Researcher: The binder covers a patch of helix, loop and strand near the C-terminus of the target, an antibiotic biosynthesis monooxygenase from Planosporangium mesophilum. The target sequence is MTGVTTPTGRDHDLLTIIAALRAKPGKEQQLRQAAEAVVEPTRHEEGCIAYHLHQAIDDPTVFYFYENWAGPEALDAHMKTPHFQNFVATANDLLAGPIDIQRLRRIT

The starting binder, a nanobody, is EVQLVESGGGLVQAGGSLRLSCAASGSIPSIDIMGWYRQAPGKQRVVVASILYGIPLFYSNSVKGRFTISRDNAKNTVYLQMNSLKPEDTAVYYCWLKDSLNRQYWGQGTQVTVSS

Co-folded model of the target and the binder:
Amino acid sequence: MTGVTTPTGRDHDLLTIIAALRAKPGKEQQLRQAAEAVVEPTRHEEGCIAYHLHQAIDDPTVFYFYENWAGPEALDAHMKTPHFQNFVATANDLLAGPIDIQRLRRIT
Amino acid sequence: EVQLVESGGGLVQAGGSLRLSCAASGSIPSIDIMGWYRQAPGKQRVVVASILYGIPLFYSNSVKGRFTISRDNAKNTVYLQMNSLKPEDTAVYYCWLKDSLNRQYWGQGTQVTVSS
Repeated sequence: MTGVTTPTGRDHDLLTIIAALRAKPGKEQQLRQAAEAVVEPTRHEEGCIAYHLHQAIDDPTVFYFYENWAGPEALDAHMKTPHFQNFVATANDLLAGPIDIQRLRRIT
Repeated sequence: EVQLVESGGGLVQAGGSLRLSCAASGSIPSIDIMGWYRQAPGKQRVVVASILYGIPLFYSNSVKGRFTISRDNAKNTVYLQMNSLKPEDTAVYYCWLKDSLNRQYWGQGTQVTVSS
């Protein structure tokens, strides 16, 4: 069980990521499998507050990661992990285009 | 404000190599992702390759195995090493960057022409 503090003062320093992935037609299940495999190792990283994989309800080729990180240093460390690098290597042949990454600051 | 300056384009014979460079300068809060797009005559601008924090994220199928994207984080410079060039690679190549505020920036483009 992570020791995530209640939302006081630190909510404004939280780094939220929404990453959108689009699979090539016919590669949806393979992309889902690769993306699922990165979730558990990522949740064990110091500085990972939330890490959730979603599939769009109306488009089975589209997936989203919703992520909360303690700060940009935690995200940088995540990008250097073997599990993230393995995911990127696997996903290149499965993606229809580049991953779209949005960085957000939570307001509420 | 971020400014992108491409270099390294030119005319080359099929089978040859070119190395494109793109330097990012200006007031950069942080660089998220960098990459290369290209636009062939009469065609839409399409992604060639992208890189995040020095880790290549994507290569289009038409260039995979022939092109290599890399980044020098100290210089905020992204490179595209283009080997085994084909006439189909003829295009204007654009450097592209997205910053931590989700703003996108494009270079002016550099012409690559591959003669058969």

Modeller: Every structure and binding outcome here comes from computation, not measurement. Numbering runs sequentially along each chain, not by an antibody scheme.

Researcher: The first round is S100E, in the binder's CDR3, where serine rests against target R103. What happens?

Modeller: The mutation is predicted to be advantageous and becomes the current lead. Glutamate only grazes R103, while binder I31 gains a backbone hydrogen bond to that arginine and binder Y53 loses its bond to it. Negative charge near arginine may help, but the contacts give no clear explanation.

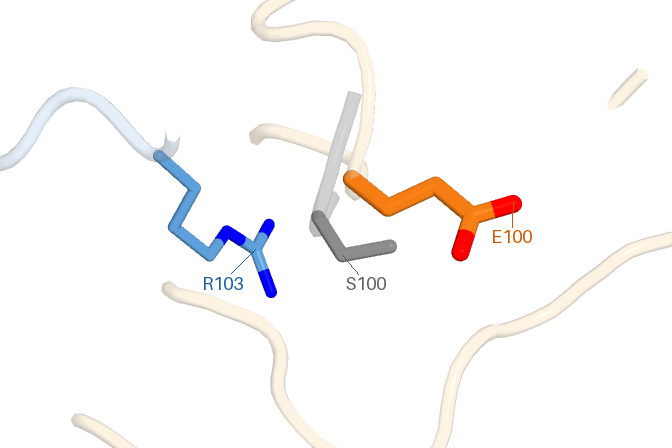
S100E beside target R103, with the old side chain gray, the new one orange and target residues blue. Dashes in these pictures mark polar contacts in a single prediction; the text counts only contacts that most of the models share.

Researcher: In CDR2, binder L57 touches target V88. What does L57F do?

Modeller: It is predicted to be advantageous, so it is carried forward. Phenylalanine keeps V88 and adds target L95 and I99, probably covering more of this hydrophobic patch than leucine can.

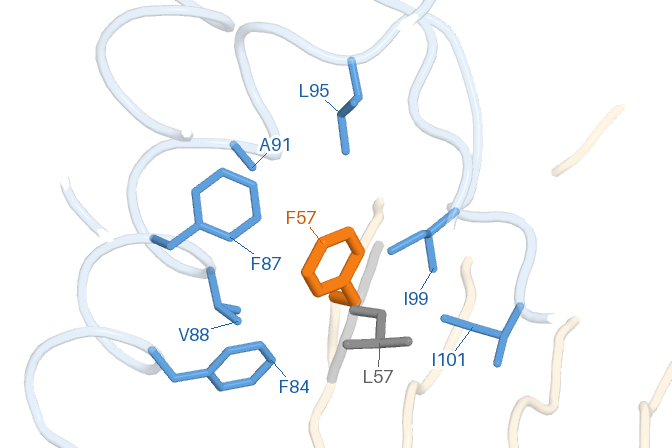
L57F among target V88, L95 and I99.

Researcher: Binder S50, also in CDR2, just brushes target P98. How does S50P fare?

Modeller: The prediction is damaging, and the lead stands. Proline still hardly reaches P98, while binder Y53, F57 and F58 each lose a contact. Its rigid backbone may distort the base of the loop.

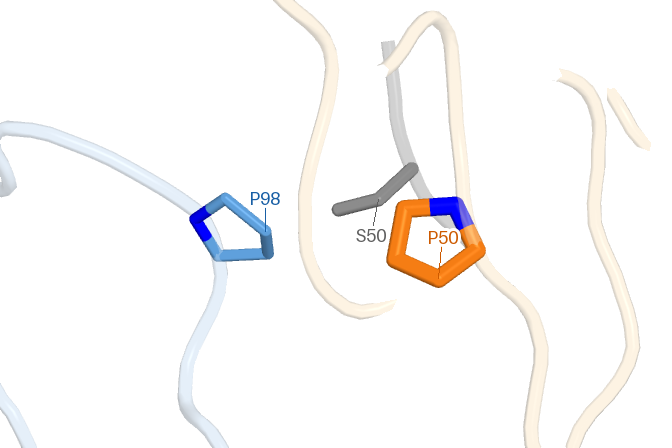
S50P next to target P98.

Researcher: Now F57D with K98Q. Binder F57 lies on target V88, L95 and I99. Binder K98, in CDR3, forms a salt bridge with target D100 and a hydrogen bond to the target's I101 backbone.

Modeller: Together they are predicted to be strongly advantageous, and both enter the current lead. D57 touches target I99 and hydrogen-bonds to its backbone, while Q98 keeps the I101 bond without the salt bridge. Binder P56 gains a backbone hydrogen bond to target N92. A well-placed polar anchor may outweigh the lost packing, though this round cannot divide the credit.

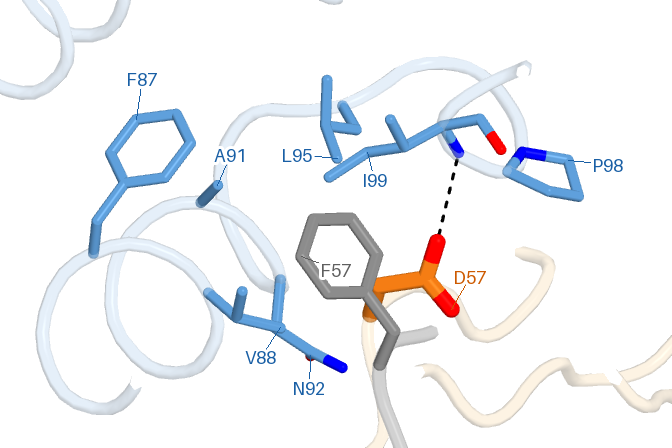
F57D with target V88, N92, L95 and I99.

Researcher: What about D57F with F58W? Binder D57 holds that bond to target I99, and F58 covers the target loop from L95 to P98.

Modeller: This pair is predicted to be severely damaging. F57 contacts target F84, V88 and I99 without the hydrogen bond, and W58 trades target A96 for N92. Binder I55 loses target Q85 and V88, suggesting that the bulkier rings displace CDR2.

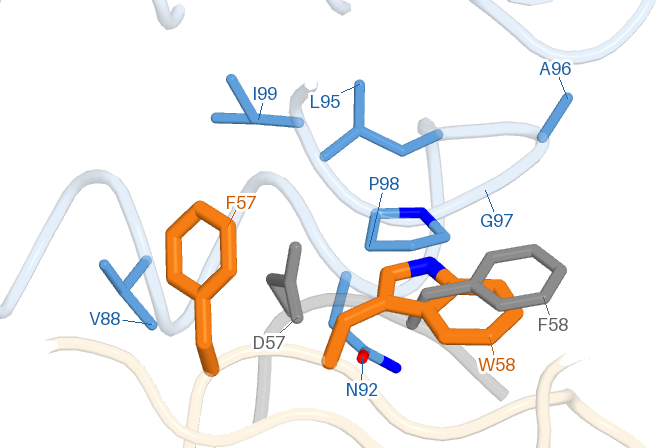
D57F and F58W with target V88, N92 and L95 to I99.

Researcher: And D57F alone, replacing the aspartate bonded to target I99?

Modeller: That is also predicted to be severely damaging. The ring touches target V88 and I99 but cannot supply the bond, and binder L52 loses I99. With Q98 held constant, this isolates a strong preference for aspartate over phenylalanine. It leaves K98Q's own contribution unknown.

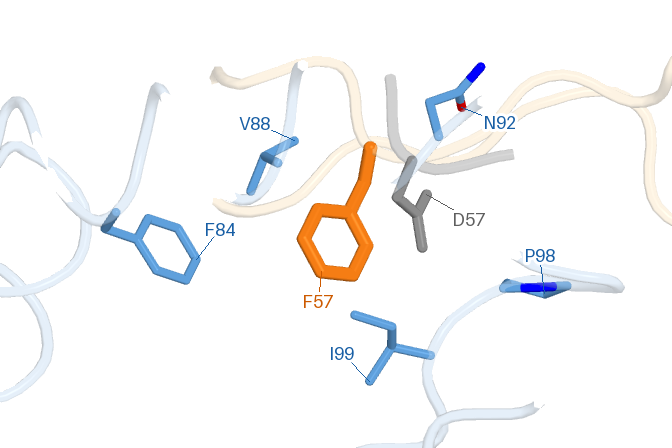
D57F near target V88, P98 and I99.

Researcher: The next round combines S50P and E100D. Binder S50 now sits against target P98, and E100 skims target R103.

Modeller: The combination is predicted to be highly damaging, and the model cannot place the binder with confidence. Proline at 50 is unfavorable by itself in the earlier lead, so it may contribute, but E100D's share is unresolved.

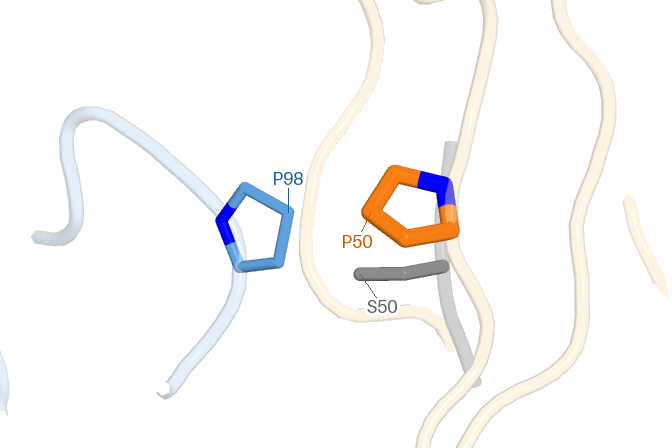
S50P alongside target P98.

Researcher: How about S50L with Q98N? The binder's serine contacts target P98, and its glutamine bonds to the backbone of target I101.

Modeller: They are predicted to be very damaging, leaving no reliable binding arrangement. Leucine might crowd P98, or the shorter asparagine might fall short of I101, but there are no trustworthy contacts to check either idea.

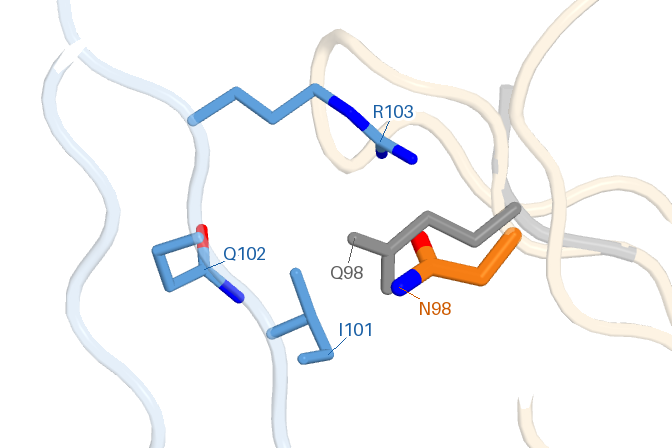
Q98N, overlaid on the current lead's pose, with target I101, Q102 and R103.

Researcher: What does F58W do by itself, where the binder's phenylalanine spans target L95, A96, G97 and P98?

Modeller: It is predicted to be damaging. Tryptophan keeps all those contacts and adds hydrogen bonds to the backbones of L95 and A96, so the contacts do not explain the setback. Extra bonds need not mean a better design.

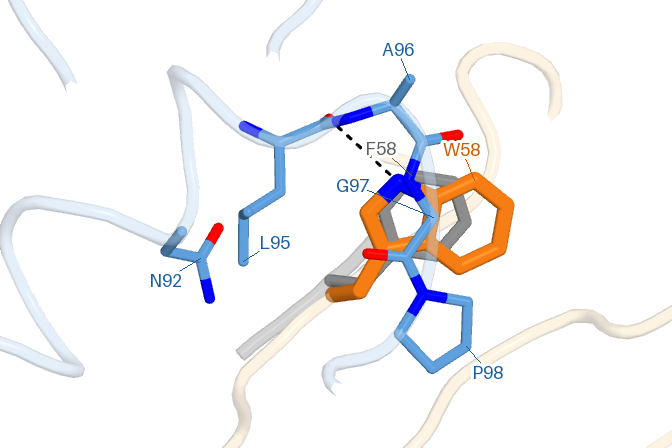
F58W over target L95, A96, G97 and P98.

Researcher: Consider Y53W with Q98E. Binder Y53 lies against target M79 and F84 and hydrogen-bonds to target R103, while binder Q98 bonds to the target's I101 backbone.

Modeller: A strongly damaging effect is predicted. W53 adds target L75 and I101 but loses the R103 bond. E98 loses its backbone bond and brings negative charge close to target D100. Repulsion is a plausible cause, although the tryptophan may share the blame.

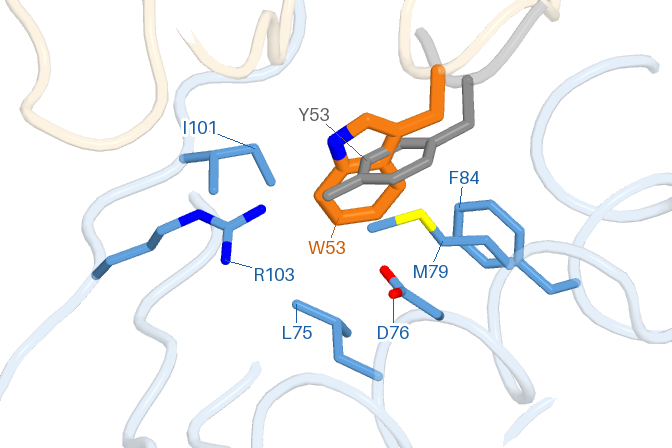
Y53W among target L75, M79, F84, I101 and R103.

Researcher: And I55F with P56M? Binder I55 nestles against target Q85, V88 and A89, and the backbone of P56 bonds to target N92.

Modeller: These mutations are predicted to be severely damaging. F55 moves to target M79 and F84, and M56 touches target V88 and I99. The N92 bond disappears, as does binder D57's bond to I99. The loop probably settles differently, and either mutation could be responsible.

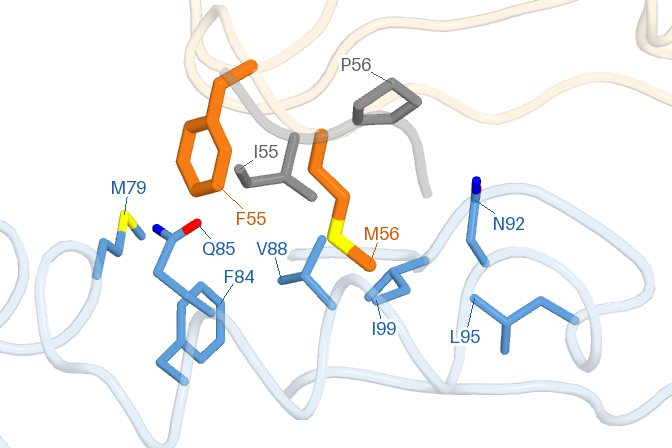
I55F and P56M with target M79, F84, V88, N92 and I99.

Researcher: Y53F removes the hydroxyl from the binder tyrosine that contacts target M79, F84 and R103. Does that matter?

Modeller: It is predicted to be tolerated, with essentially no change, so the lead keeps tyrosine. Phenylalanine retains only the M79 contact. The hydrogen bond to R103 therefore seems dispensable.

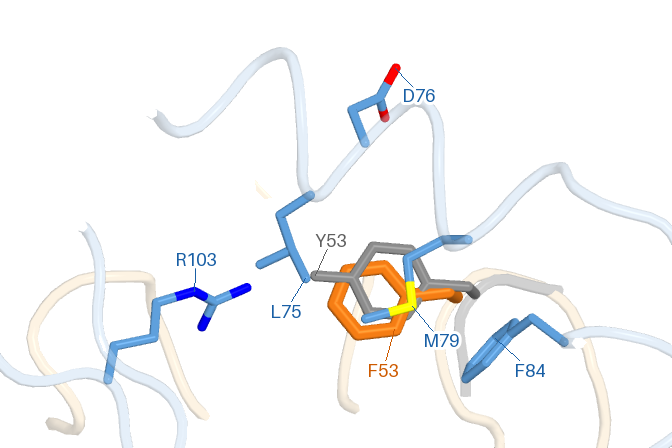
Y53F near target M79, F84 and R103.

Researcher: What follows from I55G, at the binder isoleucine lying on target Q85, V88 and A89?

Modeller: The prediction is heavily damaging, with no dependable placement of the binder. Glycine removes the side chain and loosens the backbone, so lost packing on the helix and a floppier loop are both plausible causes.

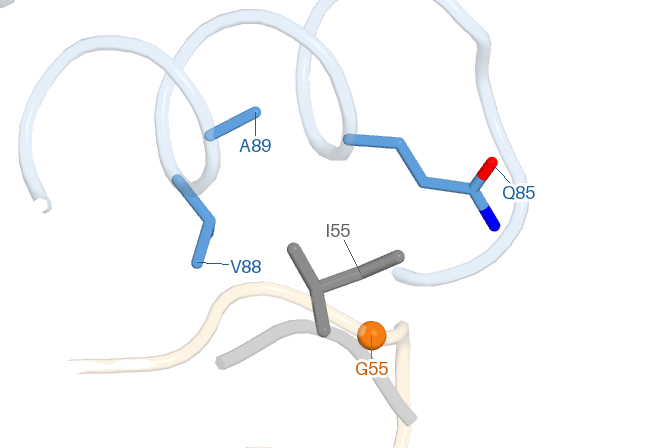
I55G, overlaid on the current lead's pose, with target Q85, V88 and A89.

Researcher: D57E lengthens the binder acid that bonds to target I99. How does it compare?

Modeller: It is predicted to be strongly damaging. Glutamate keeps the backbone bond and adds target P98, but binder L52 loses I99. Charge and bond alone are apparently insufficient, and the extra carbon may upset the spacing.

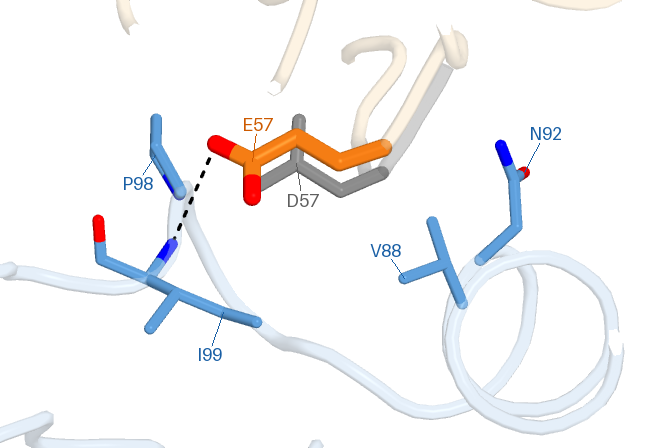
D57E beside target P98 and I99.

Researcher: Take I33E with F58W. Binder I33, in CDR1, touches target I101, and F58 covers target L95 to P98.

Modeller: The pair is predicted to be very damaging, and the binder shifts on the target. E33 leaves I101 and scarcely reaches target P98 and I99. W58 bonds to the target's L95 backbone, while binder Y53 loses target M79 and R103. A charge replacing a hydrophobic contact may add to the cost of F58W.

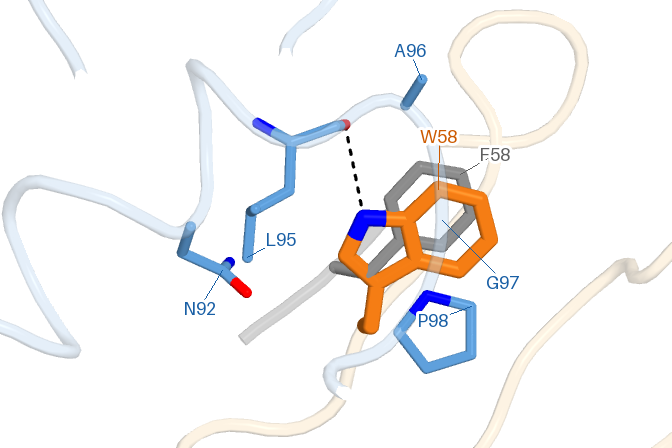
F58W with target N92 and L95 to P98.

Researcher: What about D57T, another small polar residue for the binder aspartate on target I99?

Modeller: Threonine is predicted to be severely damaging. It touches only target V88, and binder L52 again loses I99. Its short, branched side chain seems unable to reproduce aspartate's backbone bond.

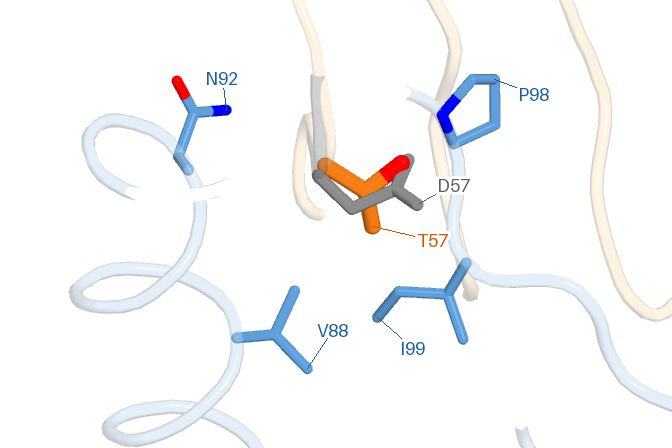
D57T near target V88 and I99.

Researcher: Suppose S50P comes with D57N, changing the binder residues that contact target P98 and I99, respectively.

Modeller: That is predicted to be highly damaging, and no credible bound structure emerges. Asparagine resembles aspartate in shape without its charge, but because proline at 50 is already unfavorable, this does not show that the charge is required.

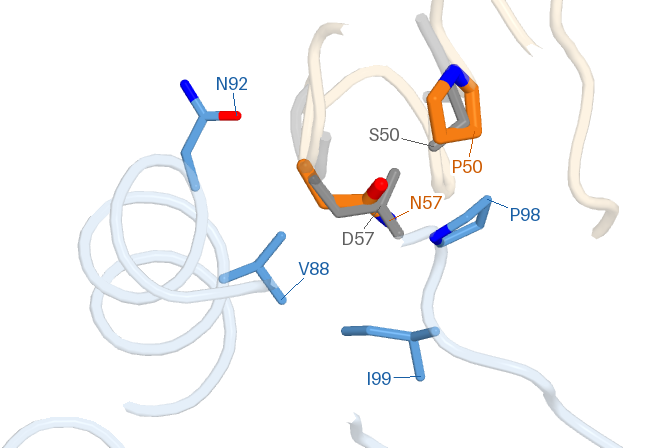
S50P and D57N with target V88, N92, P98 and I99.

Researcher: And D57Y, putting a hydroxyl-bearing ring where the binder's aspartate bonds to target I99?

Modeller: It is predicted to be strongly damaging. Tyrosine makes that bond and touches target V88, P98 and I99. However, binder S50 loses P98, L52 loses I99 and P56 loses its bond to target N92. As with glutamate, the larger residue seems to keep the bond at its neighbors' expense.

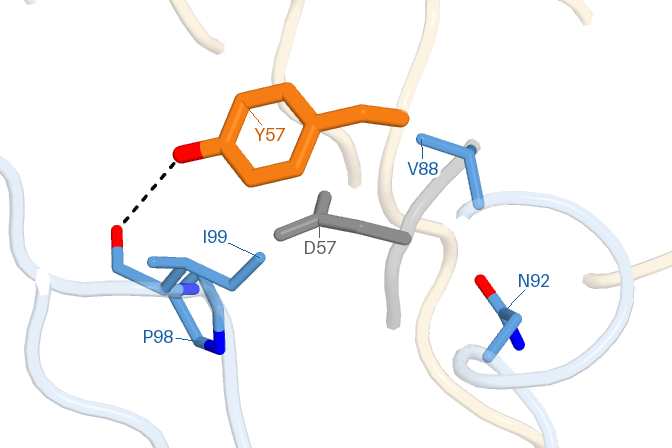
D57Y with target V88, N92, P98 and I99.

Researcher: Which design is best overall?

Modeller: The lead from round four, carrying S100E, L57D and K98Q relative to the start. It is predicted to be far better than the starting binder, with a confidently modelled interface. Its sequence is EVQLVESGGGLVQAGGSLRLSCAASGSIPSIDIMGWYRQAPGKQRVVVASILYGIPDFYSNSVKGRFTISRDNAKNTVYLQMNSLKPEDTAVYYCWLQDELNRQYWGQGTQVTVSS

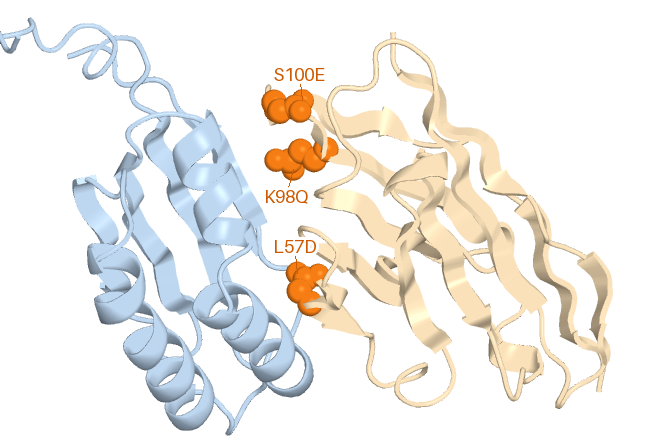
The whole final complex, with the target pale blue, the binder pale orange and side chains that differ from the start as orange spheres.

Researcher: So what does this target want from a binder?

Modeller: The predictions favor a closely fitted CDR2. At binder position 57 they favor aspartate, bonded to the target's I99 backbone and compact enough to leave binder L52 against I99. They favor isoleucine at 55 on the helix bearing target Q85, V88 and A89, and phenylalanine at 58 over target L95 to P98. Position 53 accepts tyrosine or phenylalanine against target M79, and serine suits 50 beside target P98.

Support for other binder positions is less direct. The best design keeps hydrophobic I33 on target I101, P56 bonded to target N92, and neutral Q98 bonded to the I101 backbone. Glutamate is favored over serine at 100, near target R103. In the framework, V47, N61 and K64 meet target P98, K24 and D93, respectively, but are untested.

The predictions argue against proline at binder position 50, glycine at 55, tryptophan at 58, and glutamate, threonine or an aromatic ring at 57. Acids at 33 and 98 are suspect, though each appears only alongside another mutation. Throughout, preserving the fit of neighboring residues seems to matter more than adding contacts.